The starting design is a 64-residue minibinder that sits against the strands and an adjoining loop of a single-stranded DNA-binding protein from Actinomycetota. Nothing here has been tested at the bench: every structure and every change in binding is a computed prediction.

Target: MASASLRQRVNEVRVVGRASAPPERRTLPSGDEVVLFRVVVPRASGRGADTLPVSVGPAPLRGRPGPDQVGRRMLAQAERASAGDQVEVLGELRRRWWSAGTGRASRIEIRATSVTVIDPVDA

Starting binder: QNVYDVKADGYSFIFDRNLDTGDVEVYVLEPGEKYYEDIAVAPLDDNRRVTFVLKGETYVIELQ

The two are predicted to dock like this:
Amino acid sequence: MASASLRQRVNEVRVVGRASAPPERRTLPSGDEVVLFRVVVPRASGRGADTLPVSVGPAPLRGRPGPDQVGRRMLAQAERASAGDQVEVLGELRRRWWSAGTGRASRIEIRATSVTVIDPVDA
Amino acid sequence: QNVYDVKADGYSFIFDRNLDTGDVEVYVLEPGEKYYEDIAVAPLDDNRRVTFVLKGETYVIELQ
């Protein structure tokens, strides 16, 4: 890809940490689906950790995923992660909005293109 | 004001004006759902309008 060597913008994230809670599957207005969870990444100092929100998707109900989507197999892989599993997450930083009691809320999340279990908890 | 809420056609929209890029990020929510979907990034035109497509329909929304 000749254009890749001329990158003007980079939004790439890789984290390795533990999944902190069971994933939640949600349906978006388009009918596409996402899986939401959090990854706990210890700090380099060994003191404290960062708990980072992760979403996998959107995954279309039908057809091949577009450039900003994932396939349904990746969605299913993400759902199989258990709390405490060590996972590798690849993706980008994006804002997610949601409906809250007072109107709306948002946070920056890792929008993952890949979630891999690399060390399952006491399997 | 950088974030606008608009209801139209039974949808709830959020328009988040990105002051760093000058574009408006468009999000949609259907009634009864919790998470918005990011559906477009579009410029704010000289008449304060944002044009985007949702489910094959073109919307033109003026931001107050």

Binder residues 34 to 38 run along the target, pairing backbones with its Trp97 and Ser99 and reaching its Arg94 and Arg111. The binder's first three strands meet the target's Trp97, Arg104 and Pro29. Each step swaps binder residues in the baseline, the best design so far, and the contact partners named are the target's.

## Step 1: Position 34

Loop residue Lys34 rests on Trp98 and pairs backbones with Ser99. Would asparagine in place of Lys34 give a better binder?

No, the prediction is a worse one, so the baseline stays. The variant has no reliable pose to explain why.

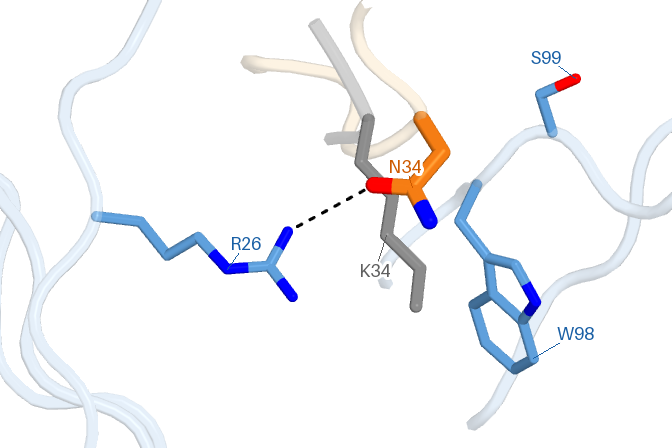
Asparagine in place of Lys34 near Arg26, Trp98 and Ser99, with the old side chain gray, the new one orange and target residues blue. Each close-up shows one of several predicted models, with close polar atoms joined by dashes; the text counts only contacts that most of the models share.

## Step 2: Positions 34 and 35

Beside Lys34, Tyr35 lies against the target's Arg26, Leu36, Arg96 and Trp98. With asparagine in place of Lys34 and leucine in place of Tyr35, does the binder hold on differently?

Yes, it is predicted to hold far better, and becomes the baseline. Asn34 keeps lysine's contacts and adds a hydrogen bond to Arg26. Leu35 trades the target's Leu36 for Leu28, and binder Glu33 and Tyr36 gain contacts, though Asp16 slips from Trp97. Since asparagine alone hurt, leucine makes the difference here, perhaps because its smaller side chain lets the loop settle.

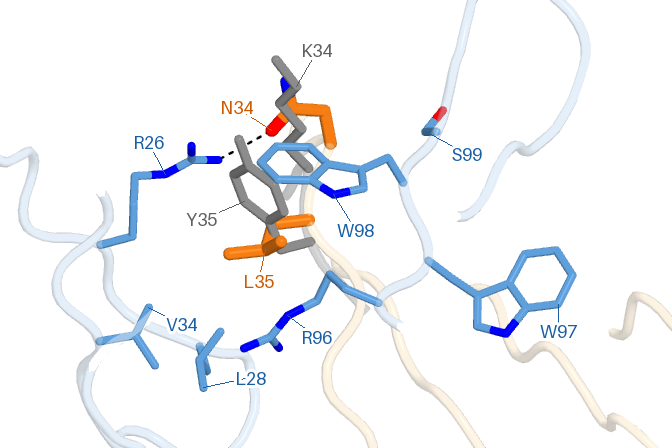
Leucine at 35 and asparagine at 34, with the target's Arg26, Leu28, Arg96 and Trp98.

## Step 3: Positions 14 and 34

Ile14, on the second strand, touches Trp97 and Arg104, while Asn34 bonds to Arg26. Is valine in place of Ile14, with aspartate in place of Asn34, bad news for binding?

No, the predicted news is neutral, and neither swap is kept. Asp34 forms a salt bridge with Arg26, but the shorter Val14 misses Trp97 and binder Val3 leaves Arg104. Gain and loss may cancel.

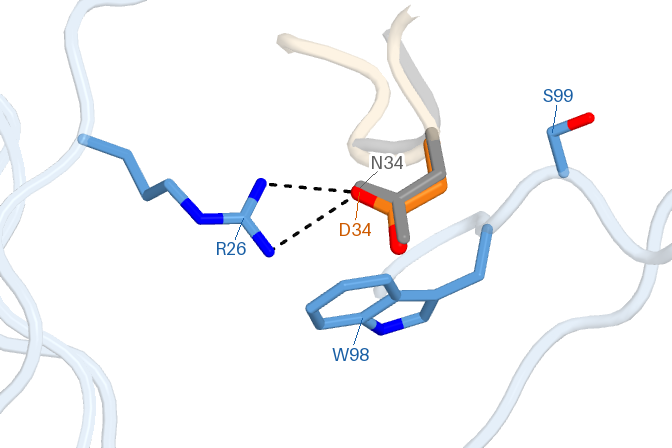
Aspartate in place of Asn34, with the target's Arg26, Trp98 and Ser99.

## Step 4: Positions 30, 34 and 36

The binder's Glu30 touches Pro29, Asn34 bonds to Arg26, and Tyr36 lies along Trp97, Trp98 and Ser99. Is binding worse or better with phenylalanine in place of Glu30, aspartate in place of Asn34 and glutamine in place of Tyr36?

Far worse in the prediction, with no dependable pose, so the baseline stands. Aspartate was tolerated in step 3, which casts suspicion on the other two swaps without separating them.

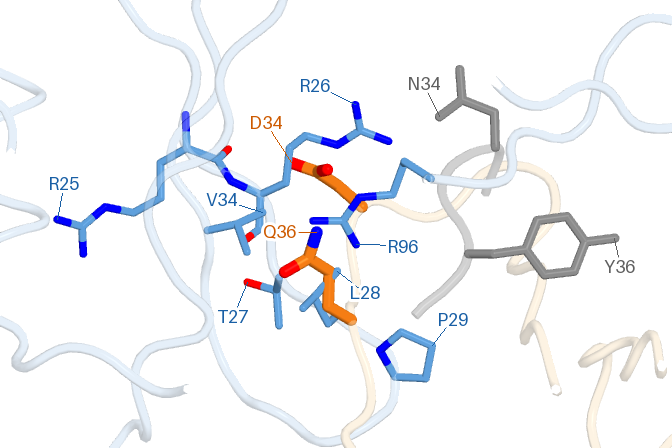
Glutamine at 36 and aspartate at 34, overlaid on the baseline pose near the target's Arg26, Leu28 and Arg96.

## Step 5: Position 34

Asn34 touches Arg26, Trp98 and Ser99. Is lysine in place of Asn34 an upgrade, now that leucine is next door?

No, it is a large predicted downgrade with no clear pose, and asparagine stays. Lysine's positive charge may sit badly near Arg26, although the starting design accommodated it beside tyrosine. The two swaps of step 2 appear to need each other.

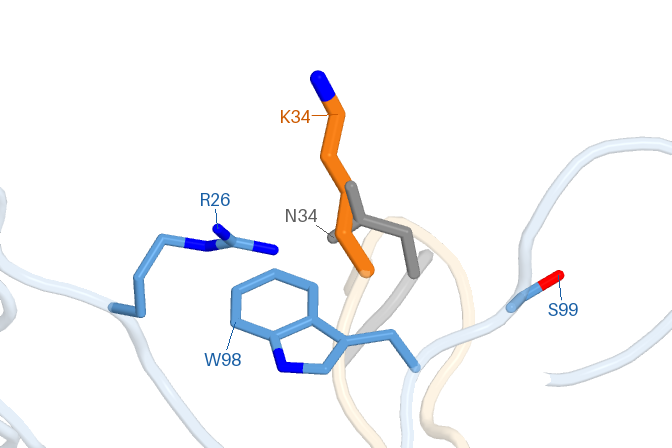
Lysine in place of Asn34, overlaid on the baseline pose near Arg26, Trp98 and Ser99.

## Step 6: Position 16

Asp16, on the second strand, only grazes Trp97. With glutamate in place of Asp16, does the binder still hold on as well?

Yes, and it is predicted to hold better, making this the baseline. Glu16 forms a salt bridge with Arg95, probably because one extra carbon brings its charge within reach. The gain comes despite lost bridges from binder Glu33 to Arg26 and Asp38 to Arg96.

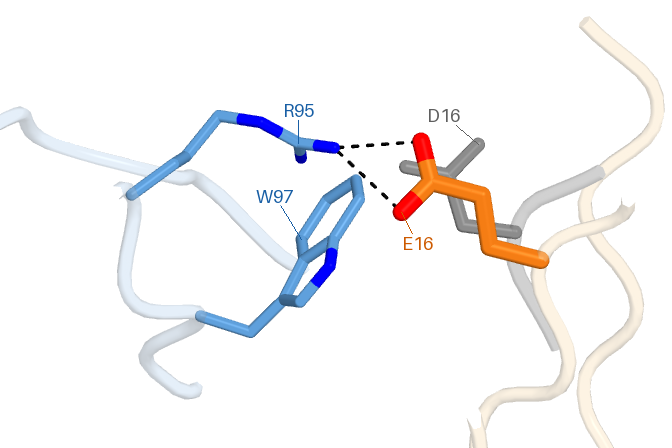
Glutamate in place of Asp16, with the target's Arg95 and Trp97.

## Step 7: Positions 5 and 16

Asp5, on the first strand, forms a salt bridge with Arg104, as Glu16 does with Arg95. Would asparagine in place of Asp5 and leucine in place of Glu16 make a better binder?

No, a far worse one is predicted, and both swaps are dropped. No trustworthy pose emerges. Removing two negative charges that face arginines is a plausible cause, though each one's share is unknown.

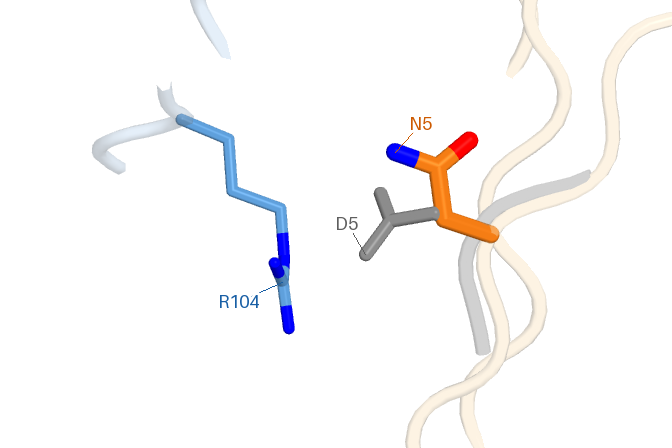
Asparagine in place of Asp5, overlaid on the baseline pose beside Arg104.

## Step 8: Positions 3 and 30

The binder's Val3, on the first strand, touches Arg104, and its Glu30 touches Pro29. Do serine in place of Val3 and isoleucine in place of Glu30 change its hold?

Yes, it is predicted to lose much of its hold, so the baseline remains. The pose is uncertain and either swap could be responsible, though a hydrophobic residue at 30 also featured in step 4.

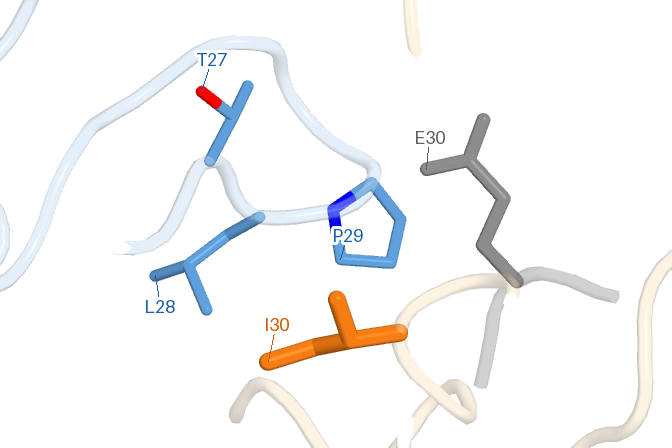
Isoleucine in place of Glu30, overlaid on the baseline pose near the target's Thr27, Leu28 and Pro29.

## Step 9: Position 54

Leu54, on the fifth strand, just brushes Pro29 and Ser30. Is phenylalanine in place of Leu54 bad news?

No, predicted binding is about the same, and leucine stays. The ring settles on Pro29 and binder Glu33 regains Arg26, but binder Lys55 loses Pro29 and Ser30. The extra bulk seems merely to exchange contacts.

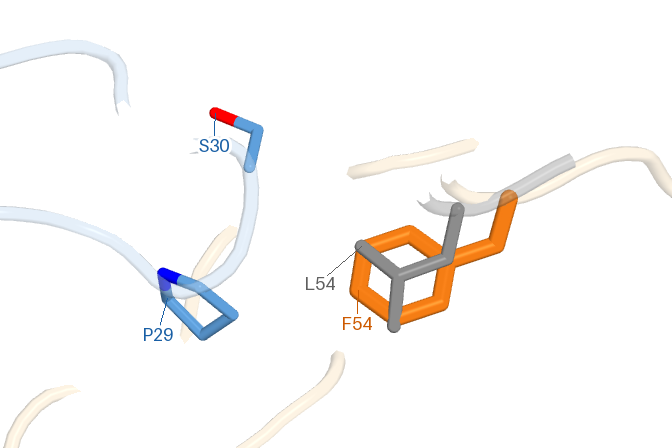
Phenylalanine in place of Leu54, with the target's Pro29 and Ser30.

## Step 10: Positions 3 and 35

Val3 meets Arg104, and Leu35 nestles among Arg26, Leu28, Arg96 and Trp98. Is binding worse or better with isoleucine in place of Val3 and glutamate in place of Leu35?

Much worse, as modelled, with no settled pose, and neither is kept. Glutamate is the likelier culprit: despite the nearby arginines, it would put a charge against leucine and tryptophan. The swaps were not tried separately, however.

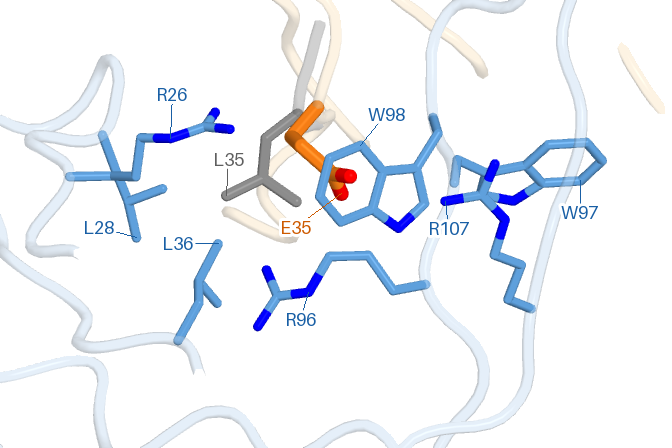
Glutamate in place of Leu35, overlaid on the baseline pose among Arg26, Leu28, Arg96 and Trp98.

## Step 11: Position 36

The binder's Tyr36 lies against Trp97, Trp98 and Ser99, while its backbone bonds to Arg96 and Trp97. Is methionine in place of Tyr36 an upgrade?

No, it is a steep predicted downgrade without a reliable pose, so tyrosine stays. This single swap suggests that a flexible hydrophobic chain cannot replace what tyrosine offers beside the tryptophans.

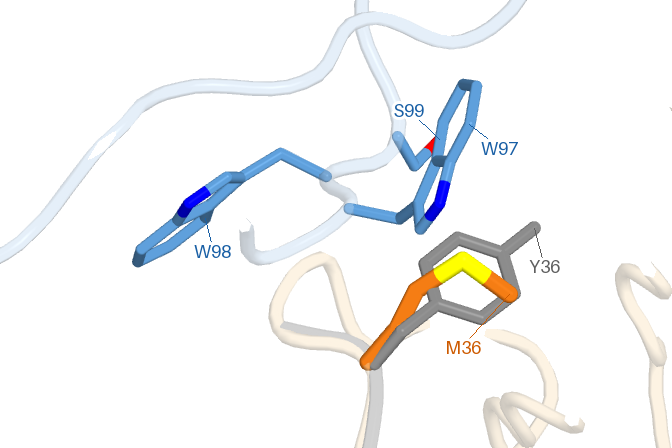
Methionine in place of Tyr36, with the target's Trp97, Trp98 and Ser99.

## Step 12: Position 14

Ile14 rests on Trp97 and Arg104. With methionine in place of Ile14, does the binder hold on as well as before?

Yes, about as well by prediction, and the baseline is unchanged. Met14 keeps both contacts, while others nearby come and go. This spot appears to accept hydrophobic side chains of varied shape.

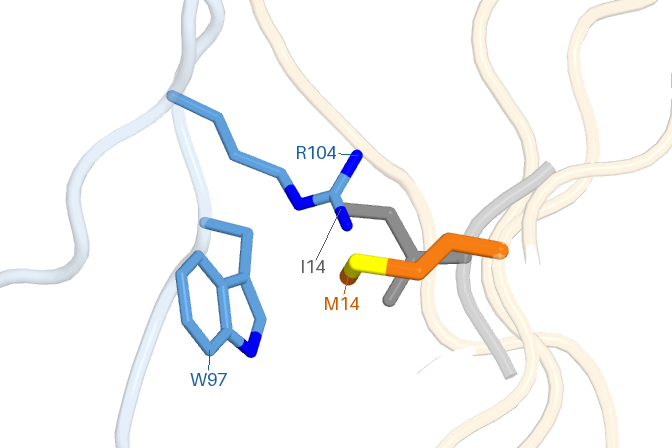
Methionine in place of Ile14, with the target's Trp97 and Arg104.

## Step 13: Positions 14, 28 and 36

The binder's Ile14 touches Trp97 and Arg104, its Val28 touches Pro29, and its Tyr36 lines Trp97 to Ser99. Would glycine in place of Ile14, tryptophan in place of Val28 and phenylalanine in place of Tyr36 give a better binder?

No, the predicted binder is far worse, lacks a clear pose and is set aside. A missing side chain, added bulk or a lost hydroxyl could each contribute.

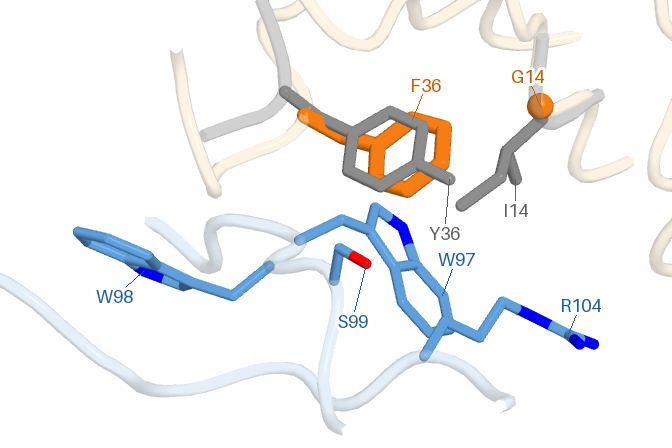
Phenylalanine at 36 and glycine at 14, overlaid on the baseline pose near Trp97, Trp98 and Arg104.

## Step 14: Positions 14, 16 and 37

Ile14 meets Trp97 and Arg104, and Glu16 pairs with Arg95. Glu37, on the fourth strand, lies against the target's Leu28, Pro29 and Ser30, hydrogen-bonding to that serine's side chain and backbone. Does the hold change with methionine in place of Ile14, phenylalanine in place of Glu16 and isoleucine in place of Glu37?

Yes, the predicted hold is far weaker, and the baseline stays. Met14 keeps its contacts, but Phe16 finds no lasting partner and Ile37 touches only Leu28. Methionine alone was neutral, so the lost salt bridge and hydrogen bonds probably explain the drop.

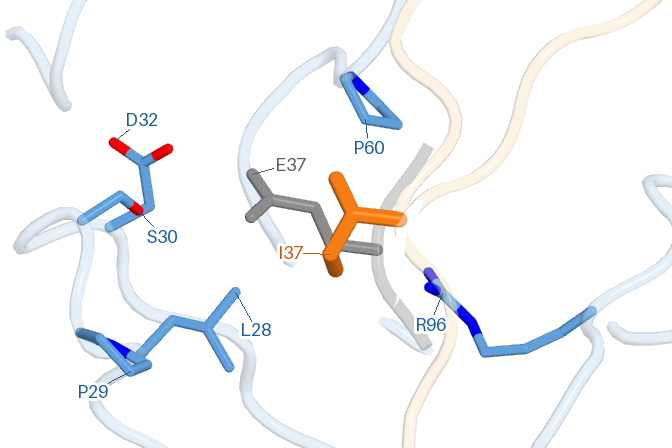
Isoleucine in place of Glu37, with the target's Leu28, Pro29, Ser30 and Asp32.

## Step 15: Positions 3, 15 and 46

Val3 touches Arg104, whereas Phe15 on the second strand and Asp46 in a loop make no lasting target contact. Are glutamate in place of Val3, leucine in place of Phe15 and glutamate in place of Asp46 bad news?

No, good news: predicted binding rises, and all three enter the baseline. Glu3 lies against Trp97 and forms a salt bridge with Arg104, and binder Tyr27 gains a hydrogen bond to Arg95, while Asp5 and Lys55 lose some contact. Leu15 and Glu46 stay off the interface. Glu3 is the natural explanation, but it was never tried alone.

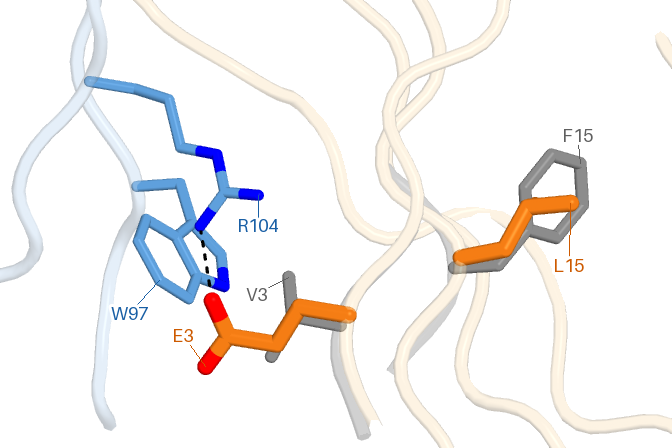
Glutamate at 3 and leucine at 15, with the target's Trp97 and Arg104.

## Step 16: Positions 37 and 55

Glu37 hydrogen-bonds to Ser30 and sits near the like-charged Asp32 of the target, while loop residue Lys55 touches Ser30. Is binding worse or better with aspartate in place of Glu37 and histidine in place of Lys55?

Far worse in the prediction, so neither is kept. Asp37 retains the hydrogen bonds but fits less closely against Ser30, His55 adds a bond to Pro29's backbone, and binder Tyr27 loses its bond to Arg95. These modest shifts do not explain so large a fall.

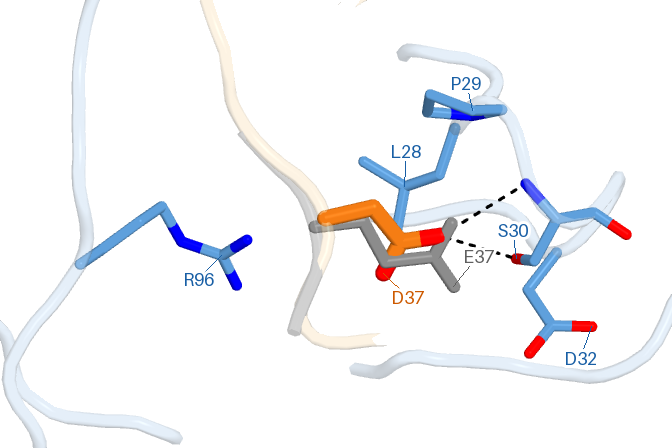
Aspartate in place of Glu37, with the target's Leu28, Pro29, Ser30 and Asp32.

## What the predictions favor

The best design is that of step 15, carrying Glu3, Leu15, Glu16, Asn34, Leu35 and Glu46. It is predicted to bind far better than the start, with a confidently modelled interface.

Final binder: QNEYDVKADGYSFILERNLDTGDVEVYVLEPGENLYEDIAVAPLDENRRVTFVLKGETYVIELQ

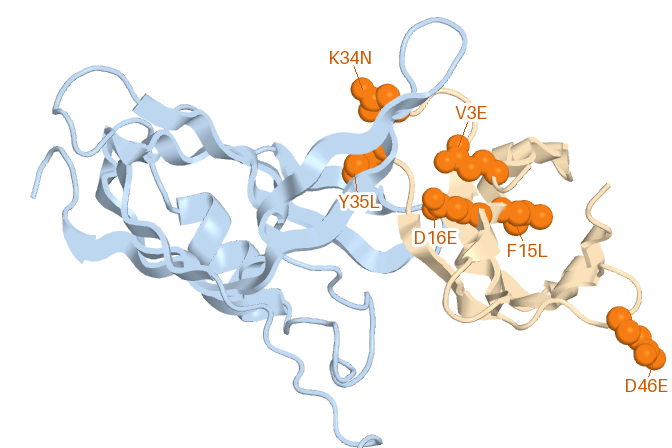
The final complex, with the target pale blue, the binder pale orange and side chains that differ from the start as orange spheres.

The predictions favor a binder loop that pairs backbones with the target's Trp97 and Ser99. It does best with asparagine at 34 (aspartate seems tolerable) together with leucine at 35, followed by tyrosine at 36 against the tryptophans. Binder position 14 suits a hydrophobic side chain such as isoleucine or methionine.

Around that core, the target's arginines favor acidic partners: binder Glu3 and Asp5 for Arg104, Glu16 for Arg95, and Asp38 for Arg94 and Arg111. Binder Glu37 supplies hydrogen bonds to the target's Ser30.

Avoid lysine at 34 beside Leu35, and methionine at 36. On the weaker evidence of combined swaps, also avoid a charge at 35, hydrophobic replacements for the glutamates at 16, 30 and 37, and a shorter acid at 37.